A minibinder against a HEAT repeat protein from Oscillatoriales

Our starting design was a helical minibinder of 93 residues, sitting with its second and third helices against a HEAT repeat domain-containing protein from Oscillatoriales. Every structure and outcome I describe is a model's prediction, plausible but never checked by experiment.

The target sequence: MCDVQPILKQRAQFDDDKYVRCAAVQELAHGWCKEDSEIFELLCDIAINDPVYRDYDWQISPRQTALADIIELYPDRPQTLELVRDLAQNDRDQNLREFAQKKLAELERK

The starting binder: DDDDDDVIRLLKAALRLLTKLKNYAKKLEEAGDDERLKDMVEFMRRFVAAVVLLVEILKESKKKGGRSSAAIVSVAARIIRRFSNEFKEFASR

Folding the sequences together gives this model.
């Protein structure tokens, strides 16, 4: 039953194709193992360390995909807010900064 | 078994969805709607990558002598549902 999750973890981190990495992130995040603490840590690692930086907001971003999932699934963890604030202020990718700024405003209204 | 049949059914659904996407992209191209065409091509890349991921999962399962499982069926169904819904919304804009 969980033999799919190791494959998804491997592909989310190491597949050469950024589109496949995003697809794997989505299935990891929305699979029935989402309470697994390894998933949260992996998503955070991808949001911080995936090598894709983009020029335009319509371009695919495994970093933004992971961040969006972290916010949706783990909104109450202090590490989520810390990550969102850091990316909103400091990230090199303007499009990711703007996404994070919008999400930070939404999180702080709650 | 039932899970193997479900995976085959879902792969066929994925192929039908891909055909719908290709036809819609062709309509956008013929209409000269370059902005929406660019977005549709990006959407298609995302969908193809999700299908490639599913195929990779199936290959790894087969290497271990495994059959399709409920987990694989769940992943396939979720992919098809997500992209079908997103396409419907894209096409309605």
């Amino acid at each position: 039953m969980c033999d799919v999750q190791p494959i998804l973890k491997q592909r989310a981190q190491f597949d050469d194709d950024k589109y496949v990495r995003c697809a794997a992130v989505q299935e990891l995040a929305h699979g029935w193992c989402k309470e697994d603490s390894e998933i949260f840590e992996l998503l955070c690692d991808i949001a911080i360390n995936d090598p894709v930086y983009r020029d335009y907001d319509w371009q695919i971003s495994p970093r933004q995909t992971a961040l969006a999932d972290i916010i949706e699934l783990y909104p109450d963890r202090p590490q989520t807010l810390e990550l969102v604030r850091d990316l909103a202020q400091n990230d090199r990718d303007q499009n990711l900064r703007e996404f994070a700024q919008k999400k930070l405003a939404e999180l702080e209204r709650k | 078994d039932d899970d193997d049949d479900d995976v085959i059914r879902l792969l066929k659904a994925a192929l039908r969805l891909l055909t719908k996407l290709k036809n819609y992209a062709k309509k956008l191209e013929e209409a000269g709607d370059d902005e929406r065409l660019k977005d549709m091509v990006e959407f298609m890349r995302r969908f193809v990558a999700a299908v490639v991921l599913l195929v990779e999962i199936l290959k790894e399962s087969k290497k271990k002598g495994g059959r399709s499982s409920a987990a694989i069926v769940s992943v396939a169904a979720r992919i098809i549902r997500r992209f079908s819904n997103e396409f419907k919304e894209f096409a309605s804009r």

Binder helix 2 ran from the target's W58, past Y19 and V20, to a largely nonpolar patch around V4, I7 and L8. Helix 3 lay over the target's E27 and H30. Each step mutated the working design, meaning the best binder so far.

1. We began with R45E and I57L in helix 2. R45 had rested against target Y19, and I57 against target V4, I7 and L8. The binder bearing both was predicted to stick far worse than the working design. No reliable pose emerged, so the charge reversal, the altered branching or both could have been responsible.

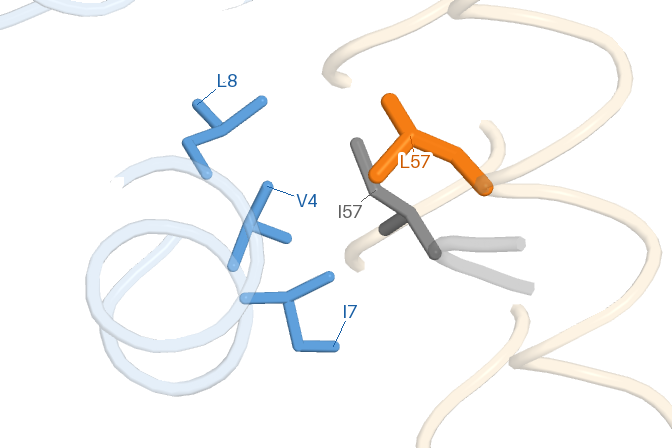
I57L beside target V4, I7 and L8, with the old side chain gray, the new one orange and target residues blue. In every panel, a dashed line is a polar contact in that particular model; some don't hold up in repeat predictions, and the text doesn't count them.

2. Next came I79Y and R82H in helix 3, where I79 had leaned on target E27 and R82 had formed a salt bridge with it. The likely effect was much weaker binding. The model could not place this variant confidently. Tyrosine may have been too bulky, and mostly uncharged histidine would make a poor partner for glutamate.

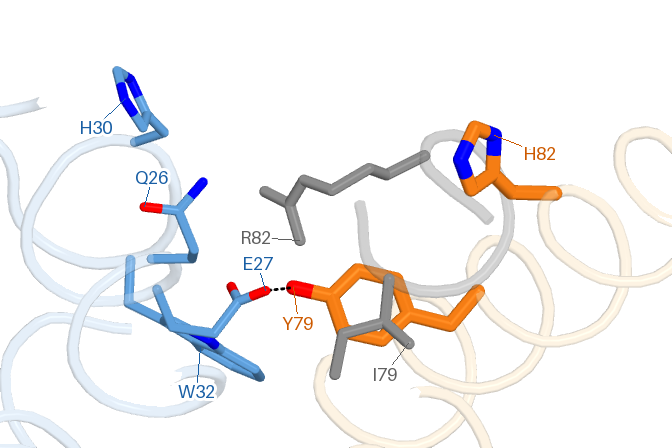
I79Y and R82H with target Q26, E27, H30 and W32.

3. D39K and I72L changed an aspartate with no steady target contact and an isoleucine that only grazed target V4. Predicted binding surpassed that of the working design, and both mutations were carried forward. K39 now lay against target W58, while L72 still just brushed V4. Lysine's long, positively tipped chain suits an aromatic ring, though neither mutation was tested alone, and contacts also shifted elsewhere.

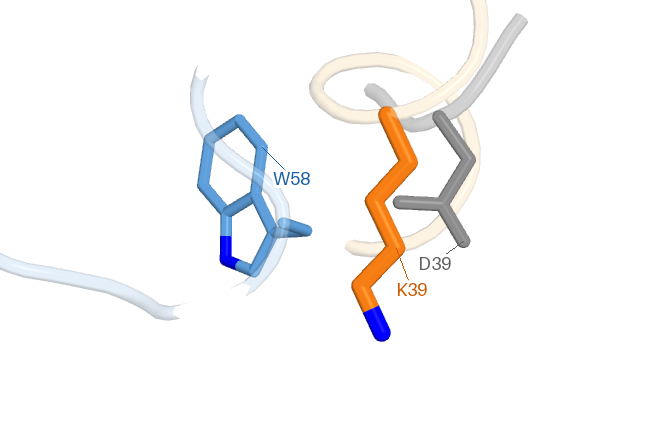
D39K with target W58.

4. R67E altered a loop residue with no lasting target contact, and A71V a helix 3 residue touching target V4 and W32. Put simply, the pair was expected to leave the binder sticking much as before, and we kept neither. E67 skimmed target M1, and V71 met the same partners as alanine, so the extra bulk apparently added little.

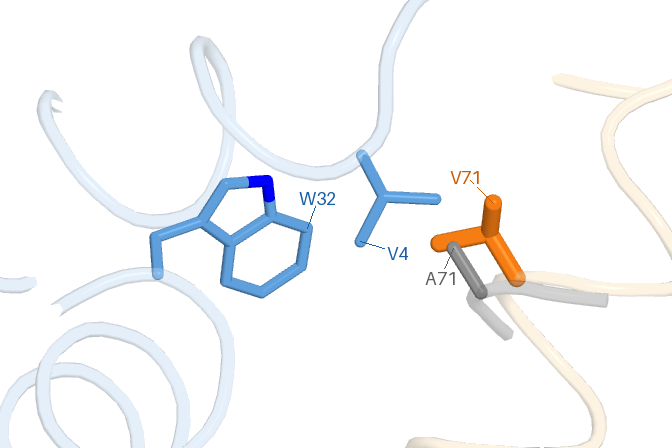
A71V with target V4 and W32.

5. K38E and R46Q followed. K38 had touched target W58, and R46 target Y19 and I60. In summary, the prediction was a neutral change, and the working design stood. Both replacements kept those contacts, suggesting that these positions contributed through their side-chain stems more than their positive charges.

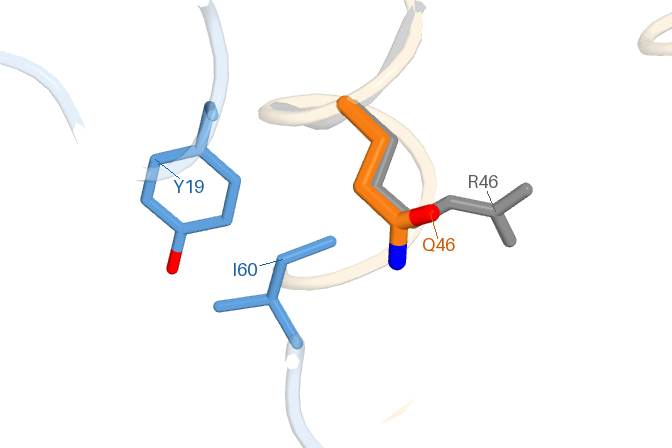
R46Q with target Y19 and I60.

6. We then made L53K and E60T. L53 had nestled among target L8, R11, A23 and A24, while E60 lay against target I7. The resulting binder was predicted to hold on far less well, and it had no trustworthy pose. A lysine in that mostly greasy hollow, beside an arginine, was the natural suspect, although shortening position 60 may also have mattered.

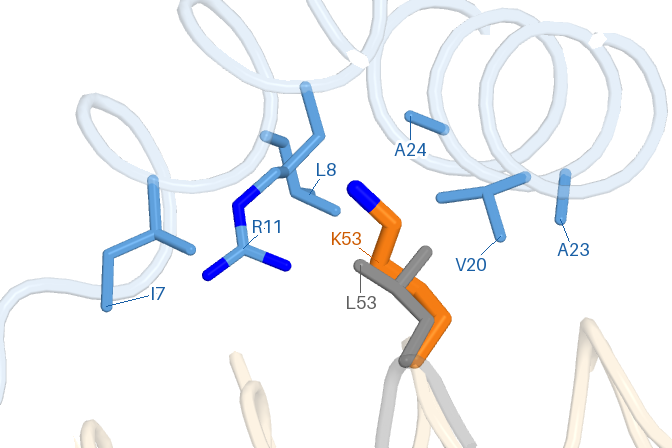
L53K, laid onto the earlier design's pose, with target I7, L8, R11, V20, A23 and A24.

7. K39G and R78D replaced the lysine on target W58 and an arginine that touched target H30 and bonded to both the side chain and backbone of target E27. The expected effect was a large loss of binding. G39 made no steady contact, and D78 lay against target W32 instead. An acid cannot pair with E27, and glycine offers W58 no side chain, so both plausibly hurt.

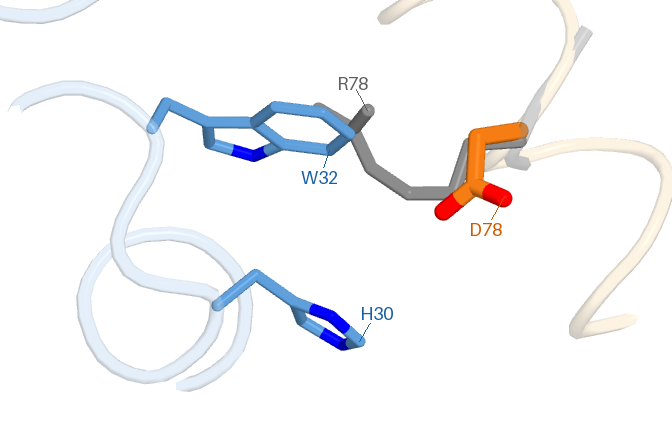
R78D with target H30 and W32, the old binder laid onto the new pose.

8. A49G and E56M both fell in helix 2. A49 had sat on target Y19 and V20, and E56 had formed a salt bridge with target R11. Computed binding exceeded that of the working design, so this variant took its place. G49 only grazed the target, M56 lay along R11, and the binder's V52 and L53 gained contact with target V20. Perhaps glycine let the helix settle closer, or methionine suited a site flanked by the target's oppositely charged R11 and D15.

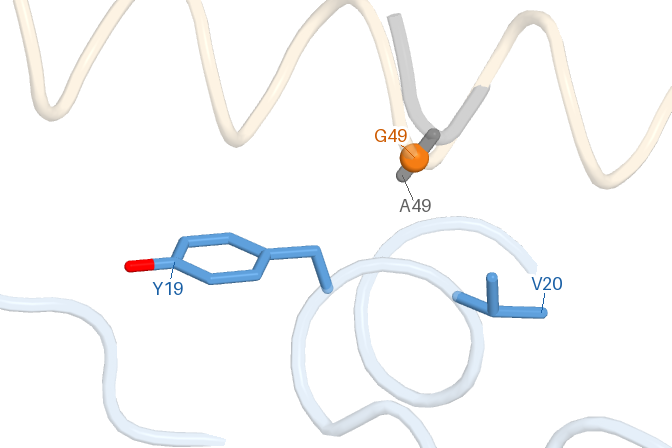
A49G with target Y19 and V20.

9. R46K and G49D changed the arginine on target Y19 and the glycine skimming target Y19, V20 and A23. In plain terms, they were predicted to loosen the binder's grip greatly, and no dependable pose was found. Since position 46 had accepted glutamine, the likelier cause was an aspartate forced into a tight, nonpolar spot.

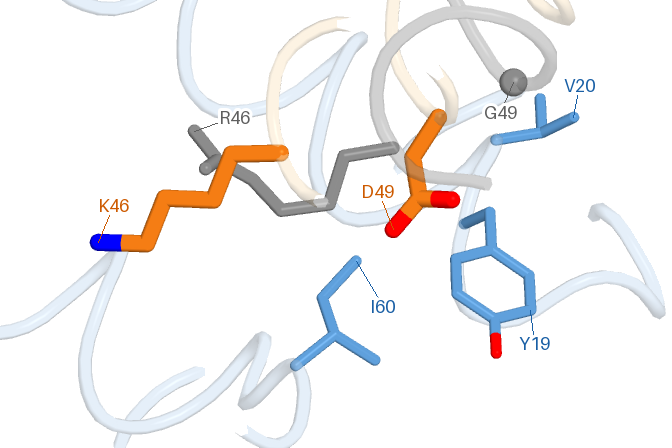
G49D and R46K with target Y19, V20 and I60.

10. I57Y and I79Y put tyrosines where isoleucines had touched target V4 and I7, and target E27, respectively. The computed verdict was a major setback, with no convincing pose. Both sites may lack room for a ring. Each had now figured in two heavy losses, though always alongside another mutation.

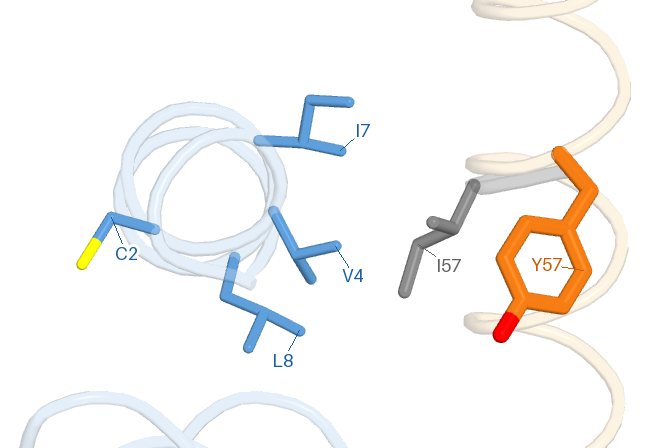
I57Y with target C2, V4, I7 and L8.

11. We paired K20R, at a helix 1 position without steady target contact, with R46Q, whose arginine had rested on target Y19. This binder was predicted to stick about as well as the working design, which we retained. R20 stayed out of the interface and Q46 touched target Y19 and I60, again suggesting that position 46 needed no charge.

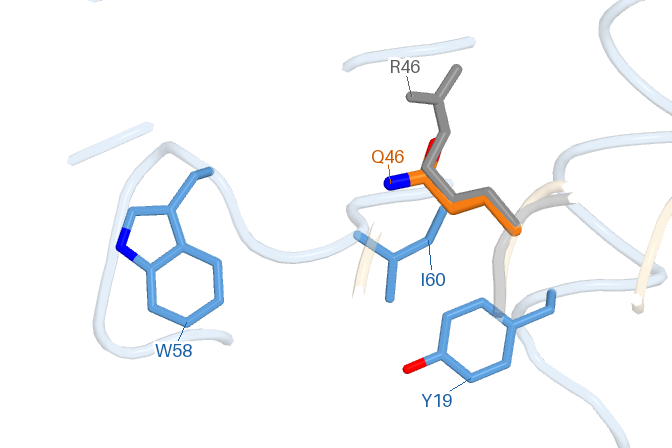
R46Q with target Y19, W58 and I60.

12. G49R and G66A replaced two glycines, one lightly touching target Y19, V20 and A23, the other in a loop brushing target M1. The probable result was far weaker binding, and the model could not settle on a pose. With aspartate and arginine both accompanying large losses, position 49 seemed short of space, though the loop may also have needed its glycine.

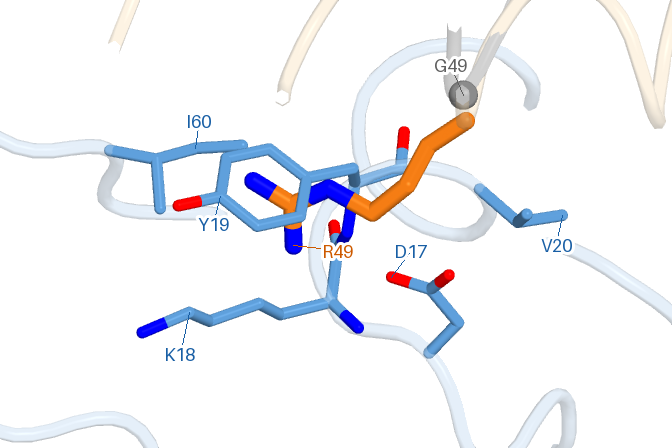
G49R, laid onto the earlier design's pose, with target D17, K18, Y19, V20 and I60.

13. R46V and V75R came next. R46 had contacted target Y19, and V75 target E27 and W32. Modelled binding trailed that of the working design. V46 touched target Y19 and I60. R75 formed a salt bridge with E27 and a hydrogen bond to the backbone of target H30, but the binder's R78 lost its bonds to E27. The new arginine may merely have displaced a better-placed one.

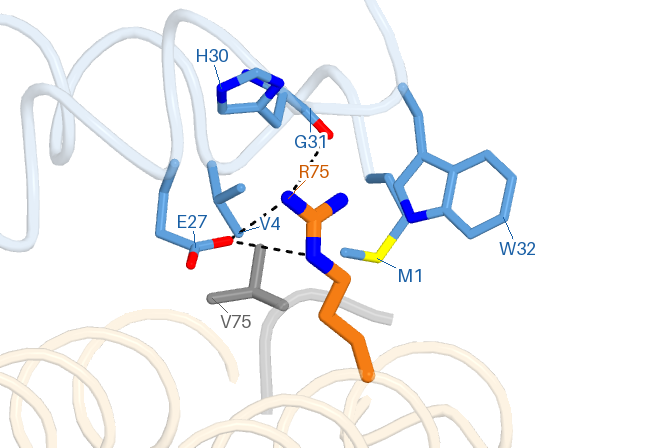
V75R with target M1, V4, E27, H30, G31 and W32.

14. R45A and R78M removed the arginine lying on target Y19 and the one gripping target E27 and touching H30. Simply put, the binder was expected to stick less tightly. A45 still reached Y19, whereas M78 lay against target W32. As with aspartate earlier, losing the bonds from position 78 to E27 was a plausible cause.

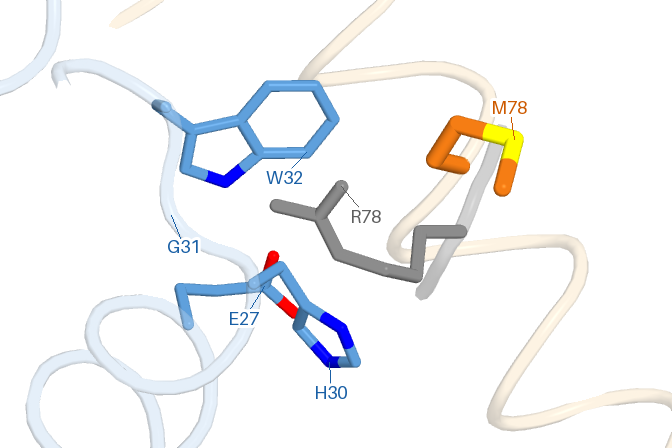
R78M with target E27, H30, G31 and W32.

15. K39R and R82E changed the lysine on target W58 and an arginine that touched target Q26 and paired with E27. Overall, the model predicted a setback. R39 kept the W58 contact, but E82 had no stable partner, probably because a salt bridge had given way to repulsion from E27.

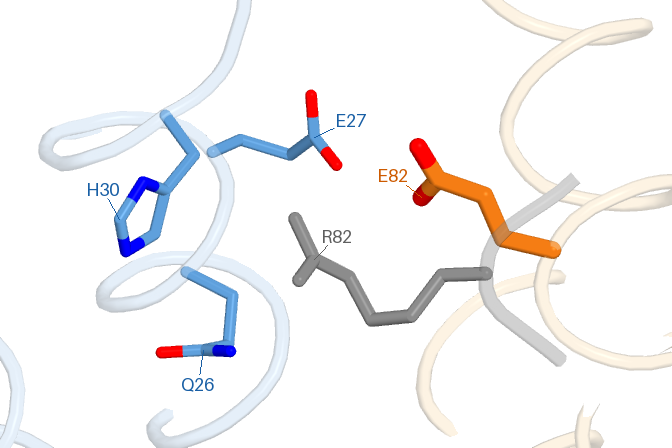
R82E with target Q26, E27 and H30.

16. L53I and M56K altered the leucine among target L8, R11, V20, A23 and A24, and the methionine along R11. The binder carrying them was predicted to stick worse than the working design. I53 no longer reached L8, and K56 paired with target D15 but brought its positive charge close to R11. Poorer filling of the hollow or that repulsion could explain the loss.

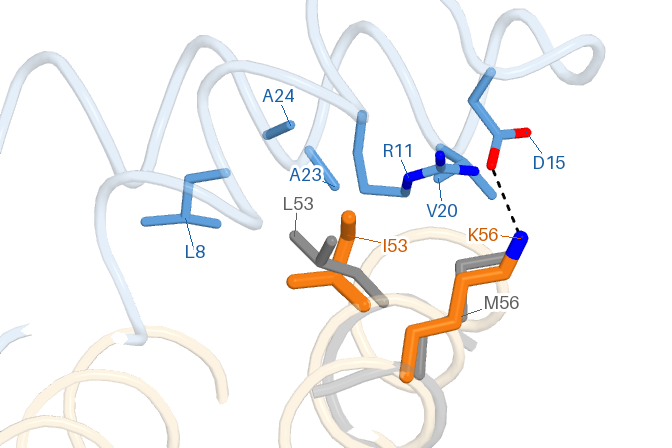
L53I and M56K with target L8, R11, D15, V20, A23 and A24.

17. R45K and I80V changed the arginine on target Y19 and an isoleucine with no steady target contact. Binding was likely neither stronger nor weaker, and we adopted neither mutation. K45 still lay on Y19 and V80 stayed clear of the target, so lysine seemed an adequate stand-in for arginine.

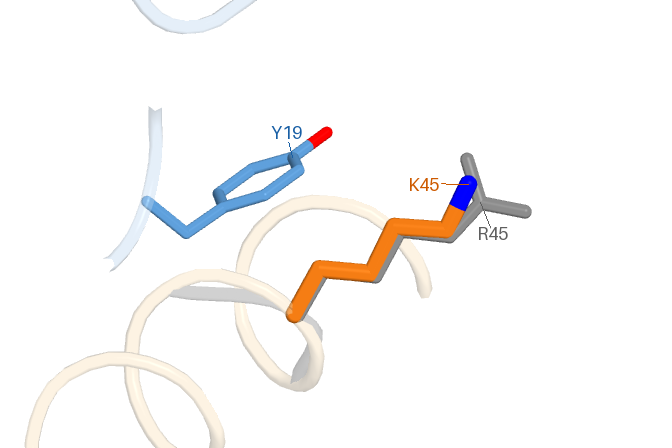
R45K with target Y19.

The best design overall came from step 8 and carried D39K, A49G, E56M and I72L. It was predicted to bind far better than the starting design, with a confidently modelled interface.

Its sequence: DDDDDDVIRLLKAALRLLTKLKNYAKKLEEAGDDERLKKMVEFMRRFVGAVVLLVMILKESKKKGGRSSAALVSVAARIIRRFSNEFKEFASR

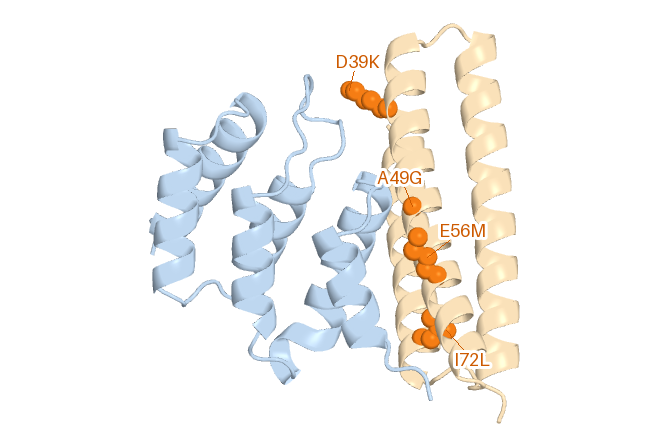
The whole final complex, target pale blue and binder pale orange, with side chains that differ from the start as orange spheres.

So what did this target want? Bearing in mind that mutations always came in pairs, the predictions favored a closely fitting, largely nonpolar middle on binder helix 2: tiny glycine at 49 over target Y19 and V20, leucine at 53 in the hollow by target L8 and A24, methionine at 56 along target R11, and isoleucine at 57 against target V4 and I7. At the target's W58 and Y19, they favored long side chains, such as lysine at 39 and arginine or lysine at 45, with E42 hydrogen bonding to Y19. Positive charge seemed dispensable at 38 and 46.

On helix 3, they favored arginines at 78 and 82 to hold target E27, with compact V75 and I79 alongside. They argued against bulk or charge at 49, lysine at 53 or 56, tyrosine at 57 or 79, a competing arginine at 75, and acids facing E27.